# Side-chain swaps in a nanobody against an OmpR/PhoB-type domain

The site on this OmpR/PhoB-type domain-containing protein from Enterobacterales posed a problem of mixed chemistry. Its strands and loops set hydrophobic side chains beside acidic and basic ones, so a binder had to cover nonpolar surface while accommodating the neighbouring charges. All structures and binding effects described here were computed, not measured, and may be mistaken.

Target sequence: MENGLFGFIIDDDIQFDIANKRLTRISAVFPERSMIVGAVALNDVMVRFLKCLLTRVSKGEHTVSKETFLKEVWEDHNLVASSQQLWKTIRELKFKLTSIGLNQDFIINVGKVGYSLKIHTVTPLFYRLIS

Starting nanobody: QVQLVESGGGLVQPGGSLRLSCAASRSISGAFVAGWYRQAPGKERESVASHFLTGRTKYADSVKGRFTISRDNAKNTVYLQMNSLKPEDTAVYYCTTIYLGSREQSWGQGTQVTVSS

Co-folded model of the target and the binder:
């Protein structure tokens, strides 16, 4: 997304902030004095993985192929791509997501095809480029 | 940094209505979430209503069906319409926001709502 993509909102209460490499979840119903439930920092590979997944899901794709991830996350950045690195990245990302209350099913392995998002709403956010 | 200023509080009889307003110093179209909290004497501050950028709203069980949160981007204002007010709704009501890209929750100074005969 070259048109000033800021990030994404997932399920109304999760903000993916690409520039700051961060996911933030807001809980609106809790006894505490703050709305923020948690935030997780992401490394560059995790950011590229999520950007790839969420961009395609927001455009209506149900499943994103493993080949697509290997190309966009590693090969396009002059890195060696392997299924092992993809699997490790997804595993580590899932672990971080549990710290903000997202279960292991947030990202679904669709057998031999690729990966999909469990049924969630995804809204892309763009910087205002004109005005 | 955003400044939030609440208005519309006051004294009202049980069963009455009030509309609270929260004016923001930045465009609320960038507020990932805006909401209302309240604090009654001797009690902890509690969430009342939240309005997410996506349009989703959430309410405390004690106010569902009676209170409505909304935004007016043109007026840069968040509202809380409070109907069928009860003495238990007596509290200081605080407006709060978290903007896109920020981790900081901003708060207003509060407005008193008193529900009494």
């Amino acid at each position: 997304m070259e048109n000033g993509l800021f990030g994404f909102i997932i399920d109304d209460d999760i903000q993916f902030d690409i520039a700051n490499k961060r996911l933030t979840r807001i809980s609106a119903v809790f006894p505490e004095r703050s709305m923020i439930v948690g935030a997780v920092a992401l490394n560059d590979v995790m950011v590229r993985f999520l950007k790839c997944l969420l961009t395609r899901v927001s455009k209506g794709e149900h499943t994103v192929s493993k080949e697509t991830f290997l190309k966009e996350v590693w090969e396009d950045h002059n890195l060696v791509a392997s299924s092992q690195q993809l699997w490790k990245t997804i595993r580590e990302l899932k672990f971080k997501l549990t710290s903000i209350g997202l279960n292991q099913d947030f990202i679904i392995n669709v057998g031999k095809v690729g990966y999909s998002l469990k049924i969630h709403t995804v809204t892309p956010l763009f910087y205002r480029l004109i005005s | 940094q955003v400044q939030l200023v609440e208005s519309g509080g006051g004294l009202v009889q049980p069963g009455g209505s009030l509309r609270l307003s929260c004016a923001a110093s930045r465009s609320i179209s960038g507020a990932f979430v805006a909401g209302w909290y309240r604090q009654a004497p001797g009690k902890e501050r509690e969430s009342v209503a939240s309005h997410f950028l996506t349009g989703r709203t959430k309410y405390a069980d004690s106010v569902k069906g009676r209170f409505t949160i909304s935004r007016d981007n043109a007026k840069n204002t968040v509202y809380l319409q409070m109907n069928s007010l009860k003495p238990e709704d007596t509290a200081v009501y605080y407006c709060t926001t978290i903007y896109l890209g920020s981790r900081e929750q901003s708060w207003g100074q509060g407005t008193q709502v008193t529900v009494s005969s």

Residues were numbered sequentially along each chain, not by an antibody scheme, and belong to the binder unless marked as the target's. Each design was built on the incumbent, the best design up to that point, and compared with it.

## 1. Positions 32 and 105

This design had tyrosine in place of Phe32 and tryptophan in place of Gln105. Phe32, in CDR1, had rested on target Ile9, Asp12 through Gln15, and Ile26. Gln105, in CDR3, had hydrogen-bonded to target Ser34 and the Met35 backbone. Upon these swaps, the complex was predicted to form far less readily. No reliable binding mode emerged, and neither swap could be singled out.

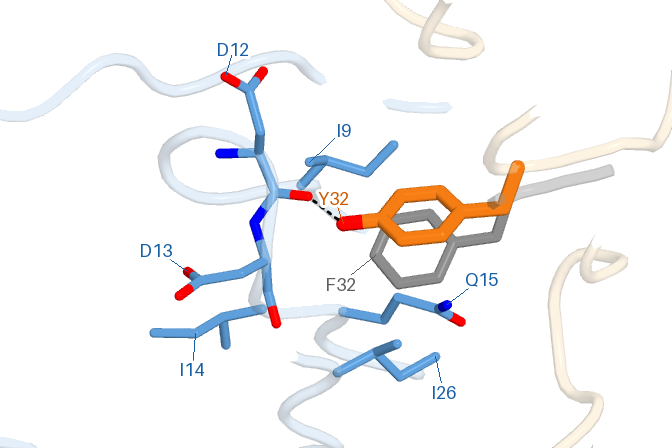
Tyrosine in place of Phe32 near target Ile9, Asp12 through Gln15, and Ile26, with the old side chain gray, the new one orange and target residues blue. In every panel, a dashed line is a polar contact in that particular model; a bond that most other predictions lack is treated as absent in the text.

## 2. Position 32

Tyrosine in place of Phe32 was tested alone, in the same pocket. Relative to the incumbent, it was predicted to strongly disfavor complex formation. The new ring hydrogen-bonded to the backbone of target Asp12 and Asp13 but no longer lay against Ile14 or Gln15. Accommodating the hydroxyl probably cost more in fit than those bonds repaid.

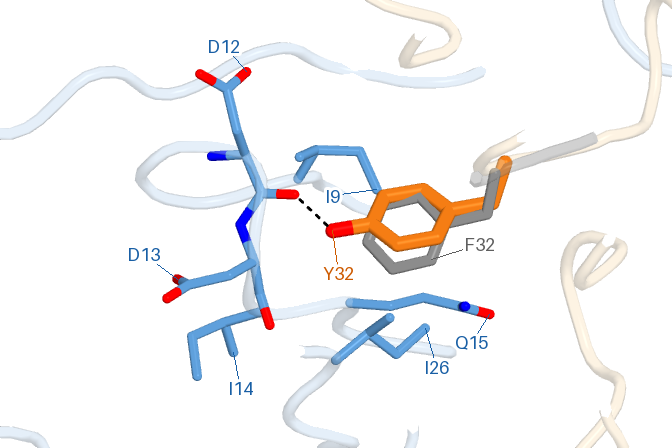
Tyrosine in place of Phe32 among target Ile9, Asp12, Asp13, Ile14, Gln15 and Ile26.

## 3. Positions 35 and 53

Lysine was put in place of Gly35, which had grazed target Met35, and phenylalanine in place of Leu53, a CDR2 residue against target Ile9. The predicted verdict was a greatly impaired binder. The complex could not be modelled with confidence. A long, charged side chain may not have fitted where glycine had been, although the swaps were not separated.

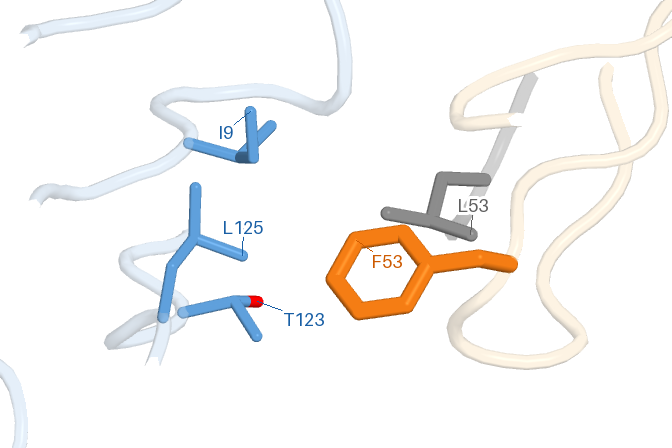
Phenylalanine in place of Leu53 near target Ile9, Thr123 and Leu125.

## 4. Position 99

The swap was phenylalanine in place of Tyr99, which had only brushed target Gln15. With it, the target was predicted to be engaged about as well as by the incumbent. The new ring remained just as peripheral, suggesting that the hydroxyl had contributed little. The starting design was retained.

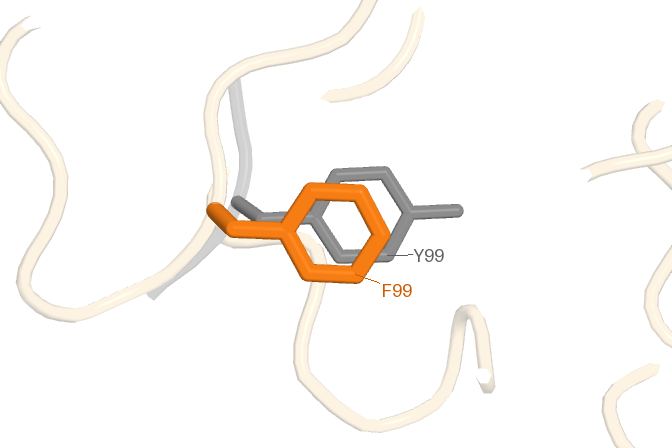
Phenylalanine in place of Tyr99, with no target residue near enough to be drawn.

## 5. Positions 52 and 54

This design had leucine in place of Phe52 and glycine in place of Thr54. Phe52 had covered target Asp12, Asp13 and Ile26, while Thr54 had touched target Ile9 and hydrogen-bonded to Asp12. Upon these swaps, the complex was expected to form less readily. Leu52 fell short of target Ile26, and Gly54 made no lasting contact. Either the lost packing or the lost hydrogen bond could have been responsible.

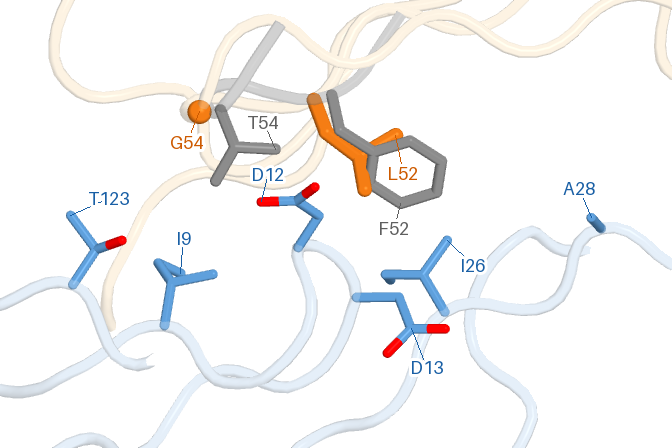
Leucine in place of Phe52 and glycine in place of Thr54 near target Ile9, Asp12, Asp13 and Ile26.

## 6. Positions 53 and 58

Phenylalanine in place of Leu53, next to target Ile9, was paired with leucine in place of Lys58, next to target Ala28. Relative to the incumbent, the pair was predicted to favor complex formation, and both swaps were carried forward. Phe53 reached target Leu125 as well as Ile9, and Leu58 met target Ala28 without bringing a charge. Better hydrophobic coverage was a plausible reason, though the credit could not be divided. The result also pointed to Lys35 as the likelier liability in design 3.

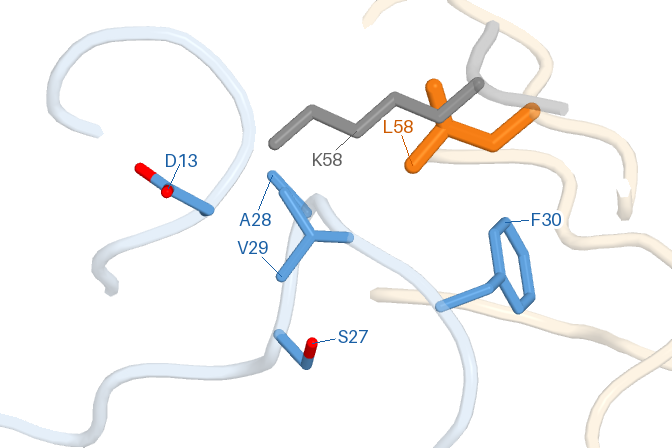
Leucine in place of Lys58 beside target Ser27, Ala28, Val29 and Phe30.

## 7. Position 103

The swap was isoleucine in place of Arg103, a CDR3 residue that had lain against target Arg22, bringing like charges together. The predicted verdict was an improved binder, which became the incumbent. Ile103 still leaned on target Arg22. Removing the repulsion while keeping nonpolar contact probably outweighed the hydrogen bonds lost at Tyr37 and Ser102.

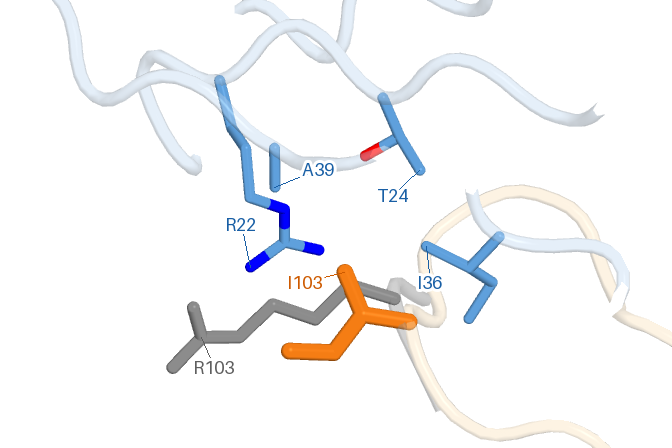
Isoleucine in place of Arg103 near target Arg22, Thr24, Ile36 and Ala39.

## 8. Position 100

Arginine was put in place of Leu100, which had nestled among target Ile9, Gln15, Leu125 and Ile130. With this swap, the target was predicted to be engaged far worse than by the incumbent. No dependable pose was obtained. Burying a charge in this largely hydrophobic pocket was the likely difficulty.

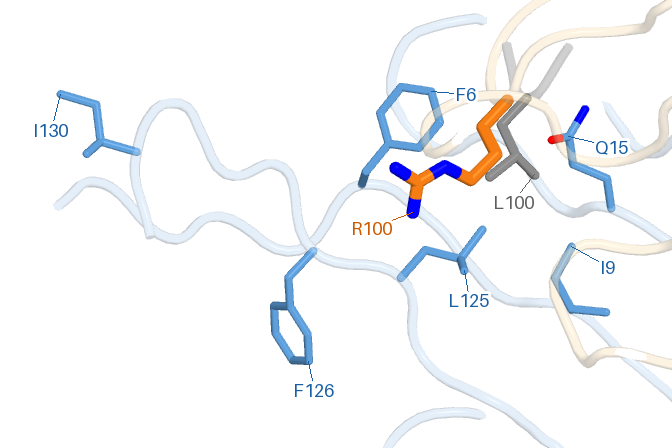
Arginine in place of Leu100 near target Phe6, Ile9, Gln15, Leu125 and Ile130.

## 9. Positions 32 and 52

This design had serine in place of Phe32 and valine in place of Phe52. Both rings had touched target Asp13 and Ile26, and Phe32 had also reached target Ile9, Ile14 and Gln15. Upon these swaps, the complex was predicted to form far less readily. Its geometry was uncertain, but the small replacements presumably could not fill the space the rings had occupied.

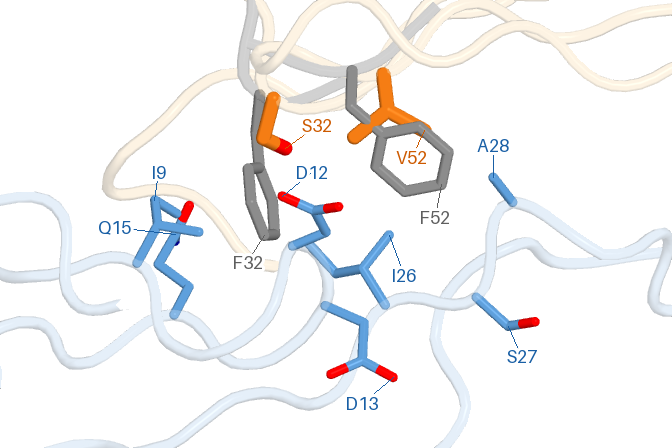
Serine in place of Phe32 and valine in place of Phe52 near target Ile9, Asp12, Asp13 and Ile26.

## 10. Positions 100 and 101

Phenylalanine in place of the pocket residue Leu100 was combined with valine in place of Gly101, whose backbone had hydrogen-bonded to target Gln15 and Arg22. Relative to the incumbent, the pair was expected to strongly disfavor complex formation. Phe100 stayed in the pocket and bonded to target Gln15 through its backbone, but Val101 lost the glycine's bonds and met target Ile130 instead. Phe53 also lost target Leu125. The added bulk at either position may have distorted the loop.

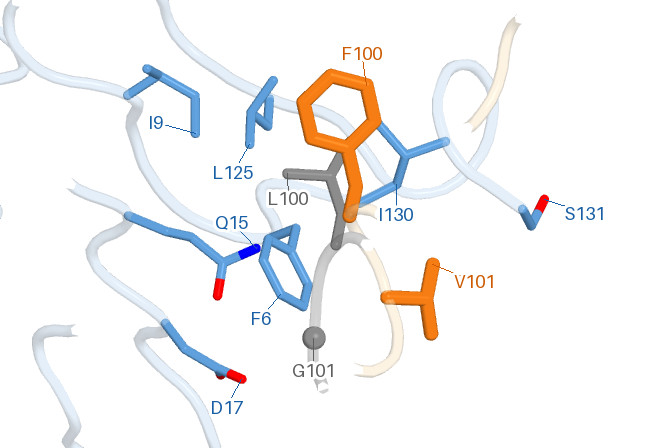
Phenylalanine in place of Leu100 and valine in place of Gly101 near target Ile9, Gln15, Leu125 and Ile130.

## 11. Positions 29 and 98

Arginine was put in place of Ser29, which had skimmed target Leu129, and serine in place of Ile98, which had pressed on target Met35 and Ile36. The predicted verdict was a much weaker binder. Arg29 remained marginal, and Ser98 only grazed target Ile26 and Ile36. Lost hydrophobic contact at position 98 was the likelier cause, although it was not isolated.

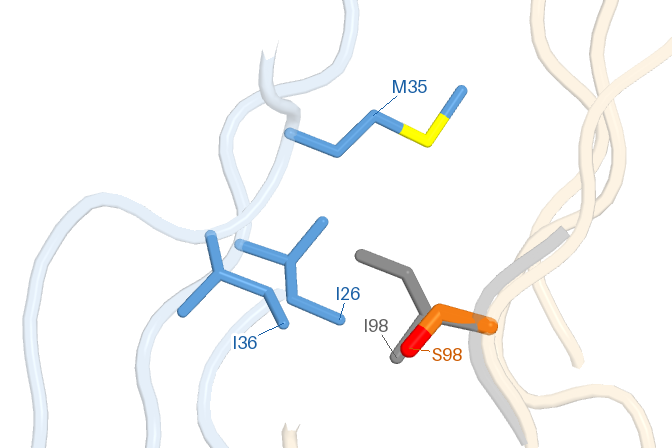
Serine in place of Ile98 near target Ile26, Met35 and Ile36.

## 12. Positions 100 and 104

This design had valine in place of the pocket residue Leu100 and aspartate in place of Glu104, which had made no persistent contact. With both swaps, modelled engagement of the target roughly matched the incumbent's, and neither was kept. Val100 gave up target Ile9 and Gln15 but held Leu125 and Ile130 and gained Phe6, while Asp104 brushed target Ile36. The pocket apparently tolerated a smaller aliphatic group.

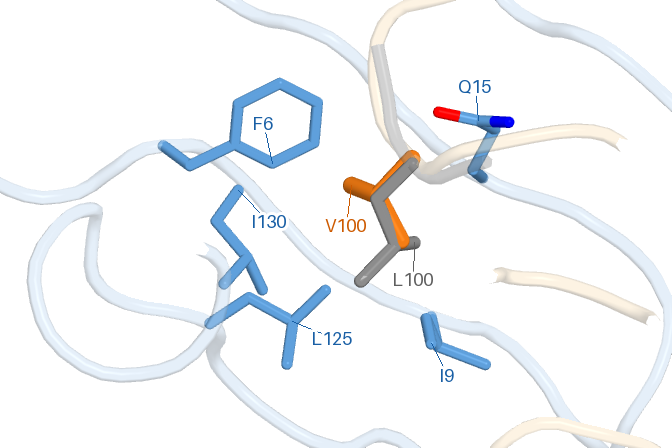
Valine in place of Leu100 among target Phe6, Ile9, Gln15, Leu125 and Ile130.

## 13. Positions 52 and 103

Glutamine was put in place of Phe52, which had covered target Asp12, Asp13 and Ile26, and arginine in place of Ile103, beside target Arg22. Upon these swaps, the complex was predicted to form far less readily. Gln52 retained only target Ile26, and Arg56 lost its salt bridge to target Asp12. Arg103 restored the like-charge pairing removed in design 7, so both swaps probably contributed.

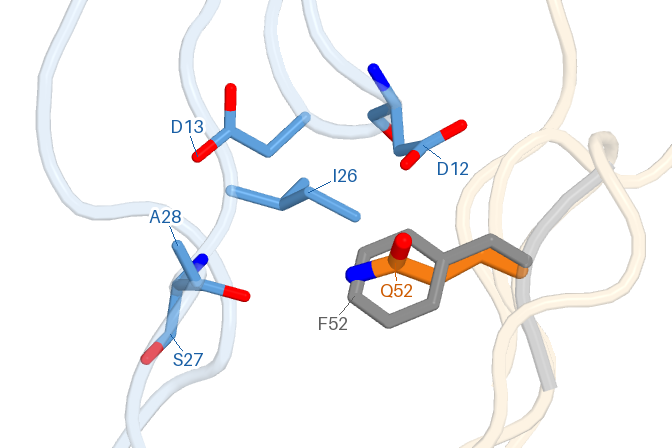
Glutamine in place of Phe52 near target Asp12, Asp13 and Ile26.

## 14. Positions 35 and 96

This design had alanine in place of Gly35 and aspartate in place of Thr96. Target Met35 had been touched lightly by the glycine and more fully by the threonine. Relative to the incumbent, the pair was predicted to strongly disfavor complex formation. No credible pose resulted. A carboxylate would be poorly suited to the methionine's nonpolar surface, and even a methyl group might have crowded position 35.

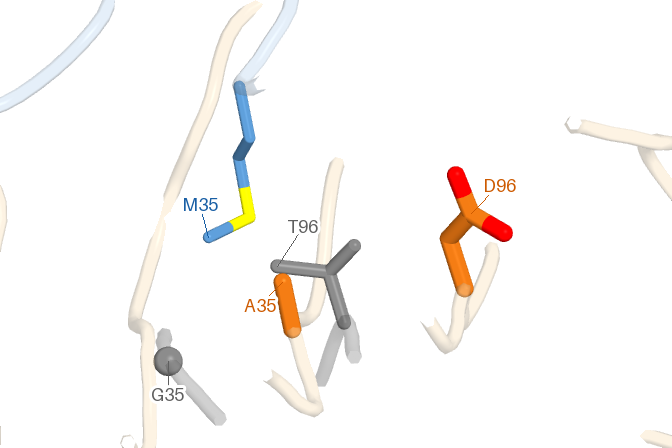
Aspartate in place of Thr96 and alanine in place of Gly35 beside target Met35.

## 15. Positions 34 and 54

Methionine was put in place of Ala34, which had made no stable contact, and serine in place of Thr54, which had touched target Ile9 and hydrogen-bonded to Asp12. The predicted verdict was an improved binder, and both swaps passed into the incumbent. Ser54 bonded to target Asp12 through both backbone and side chain, whereas Met34 only grazed target Met35. A better grip on the aspartate may have helped, but an indirect effect of Met34 could not be excluded.

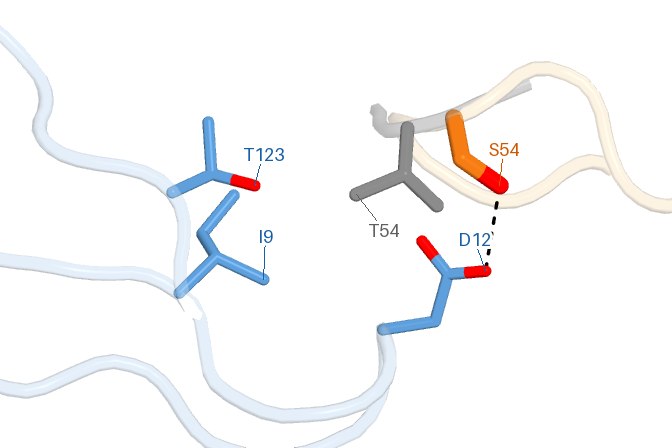
Serine in place of Thr54 near target Ile9, Asp12 and Thr123.

## 16. Positions 99 and 105

This design had asparagine in place of Tyr99, at the fringe of target Gln15, and phenylalanine in place of Gln105, which had hydrogen-bonded to target Ser34 and the Met35 backbone. With these swaps, the target was predicted to be engaged far worse than by the incumbent. No trustworthy pose was found. Phenylalanine could not supply the glutamine's side-chain bonds, though losing the ring at position 99 might also have unsettled CDR3.

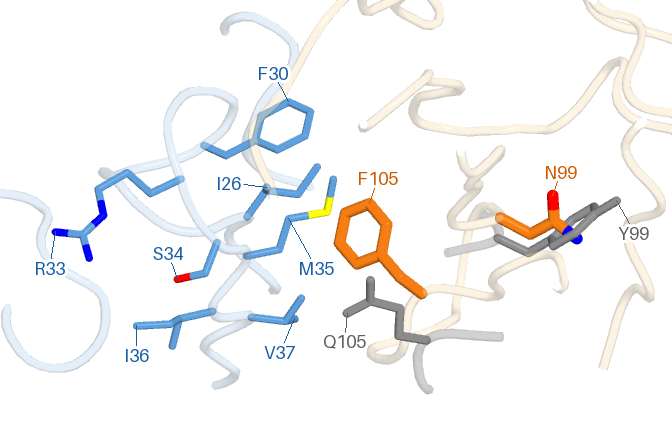
Phenylalanine in place of Gln105 and asparagine in place of Tyr99, with target Arg33, Ser34, Met35 and Ile36.

## The resulting binder

Design 15 was the best overall, with a confidently modelled interface and far better predicted binding than the start. It carried Met34, Phe53, Ser54, Leu58 and Ile103.

Final nanobody: QVQLVESGGGLVQPGGSLRLSCAASRSISGAFVMGWYRQAPGKERESVASHFFSGRTLYADSVKGRFTISRDNAKNTVYLQMNSLKPEDTAVYYCTTIYLGSIEQSWGQGTQVTVSS

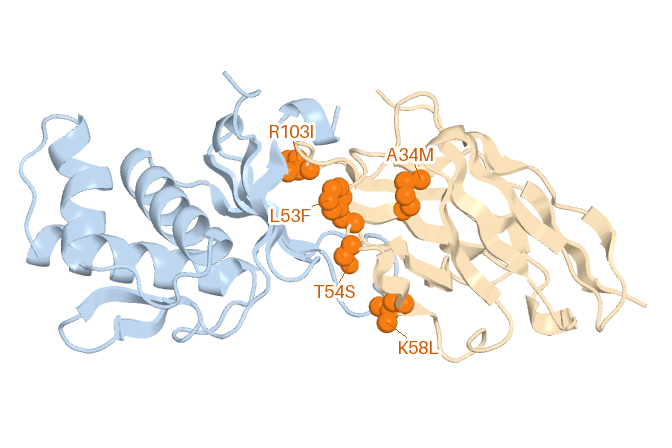
The final complex, with the target pale blue, the binder pale orange and the side chains that differ from the start as orange spheres.

## What the predictions favored

The predictions favored a nonpolar core: a phenylalanine without a hydroxyl at position 32, against target Ile9, Ile14 and Ile26, and an aliphatic residue at position 100, against target Leu125 and Ile130. An uncharged, hydrophobic side chain at position 103 suited target Arg22.

Evidence from paired swaps was less direct. It supported phenylalanines at positions 52 and 53, Leu58 by target Val29 and Phe30, and Thr96 and Ile98 over target Met35. The favored polar contacts were Ser54 and Arg56 with target Asp12, the Gly101 backbone with target Gln15 and Arg22, and Gln105 with target Ser34 and Met35.

The predictions argued against charge at position 100 and a positive charge facing target Arg22. More tentatively, they disfavored enlarging Gly35 or Gly101, shrinking Phe32, Phe52 or Ile98, and putting an acid at position 96 or an aromatic ring at position 105.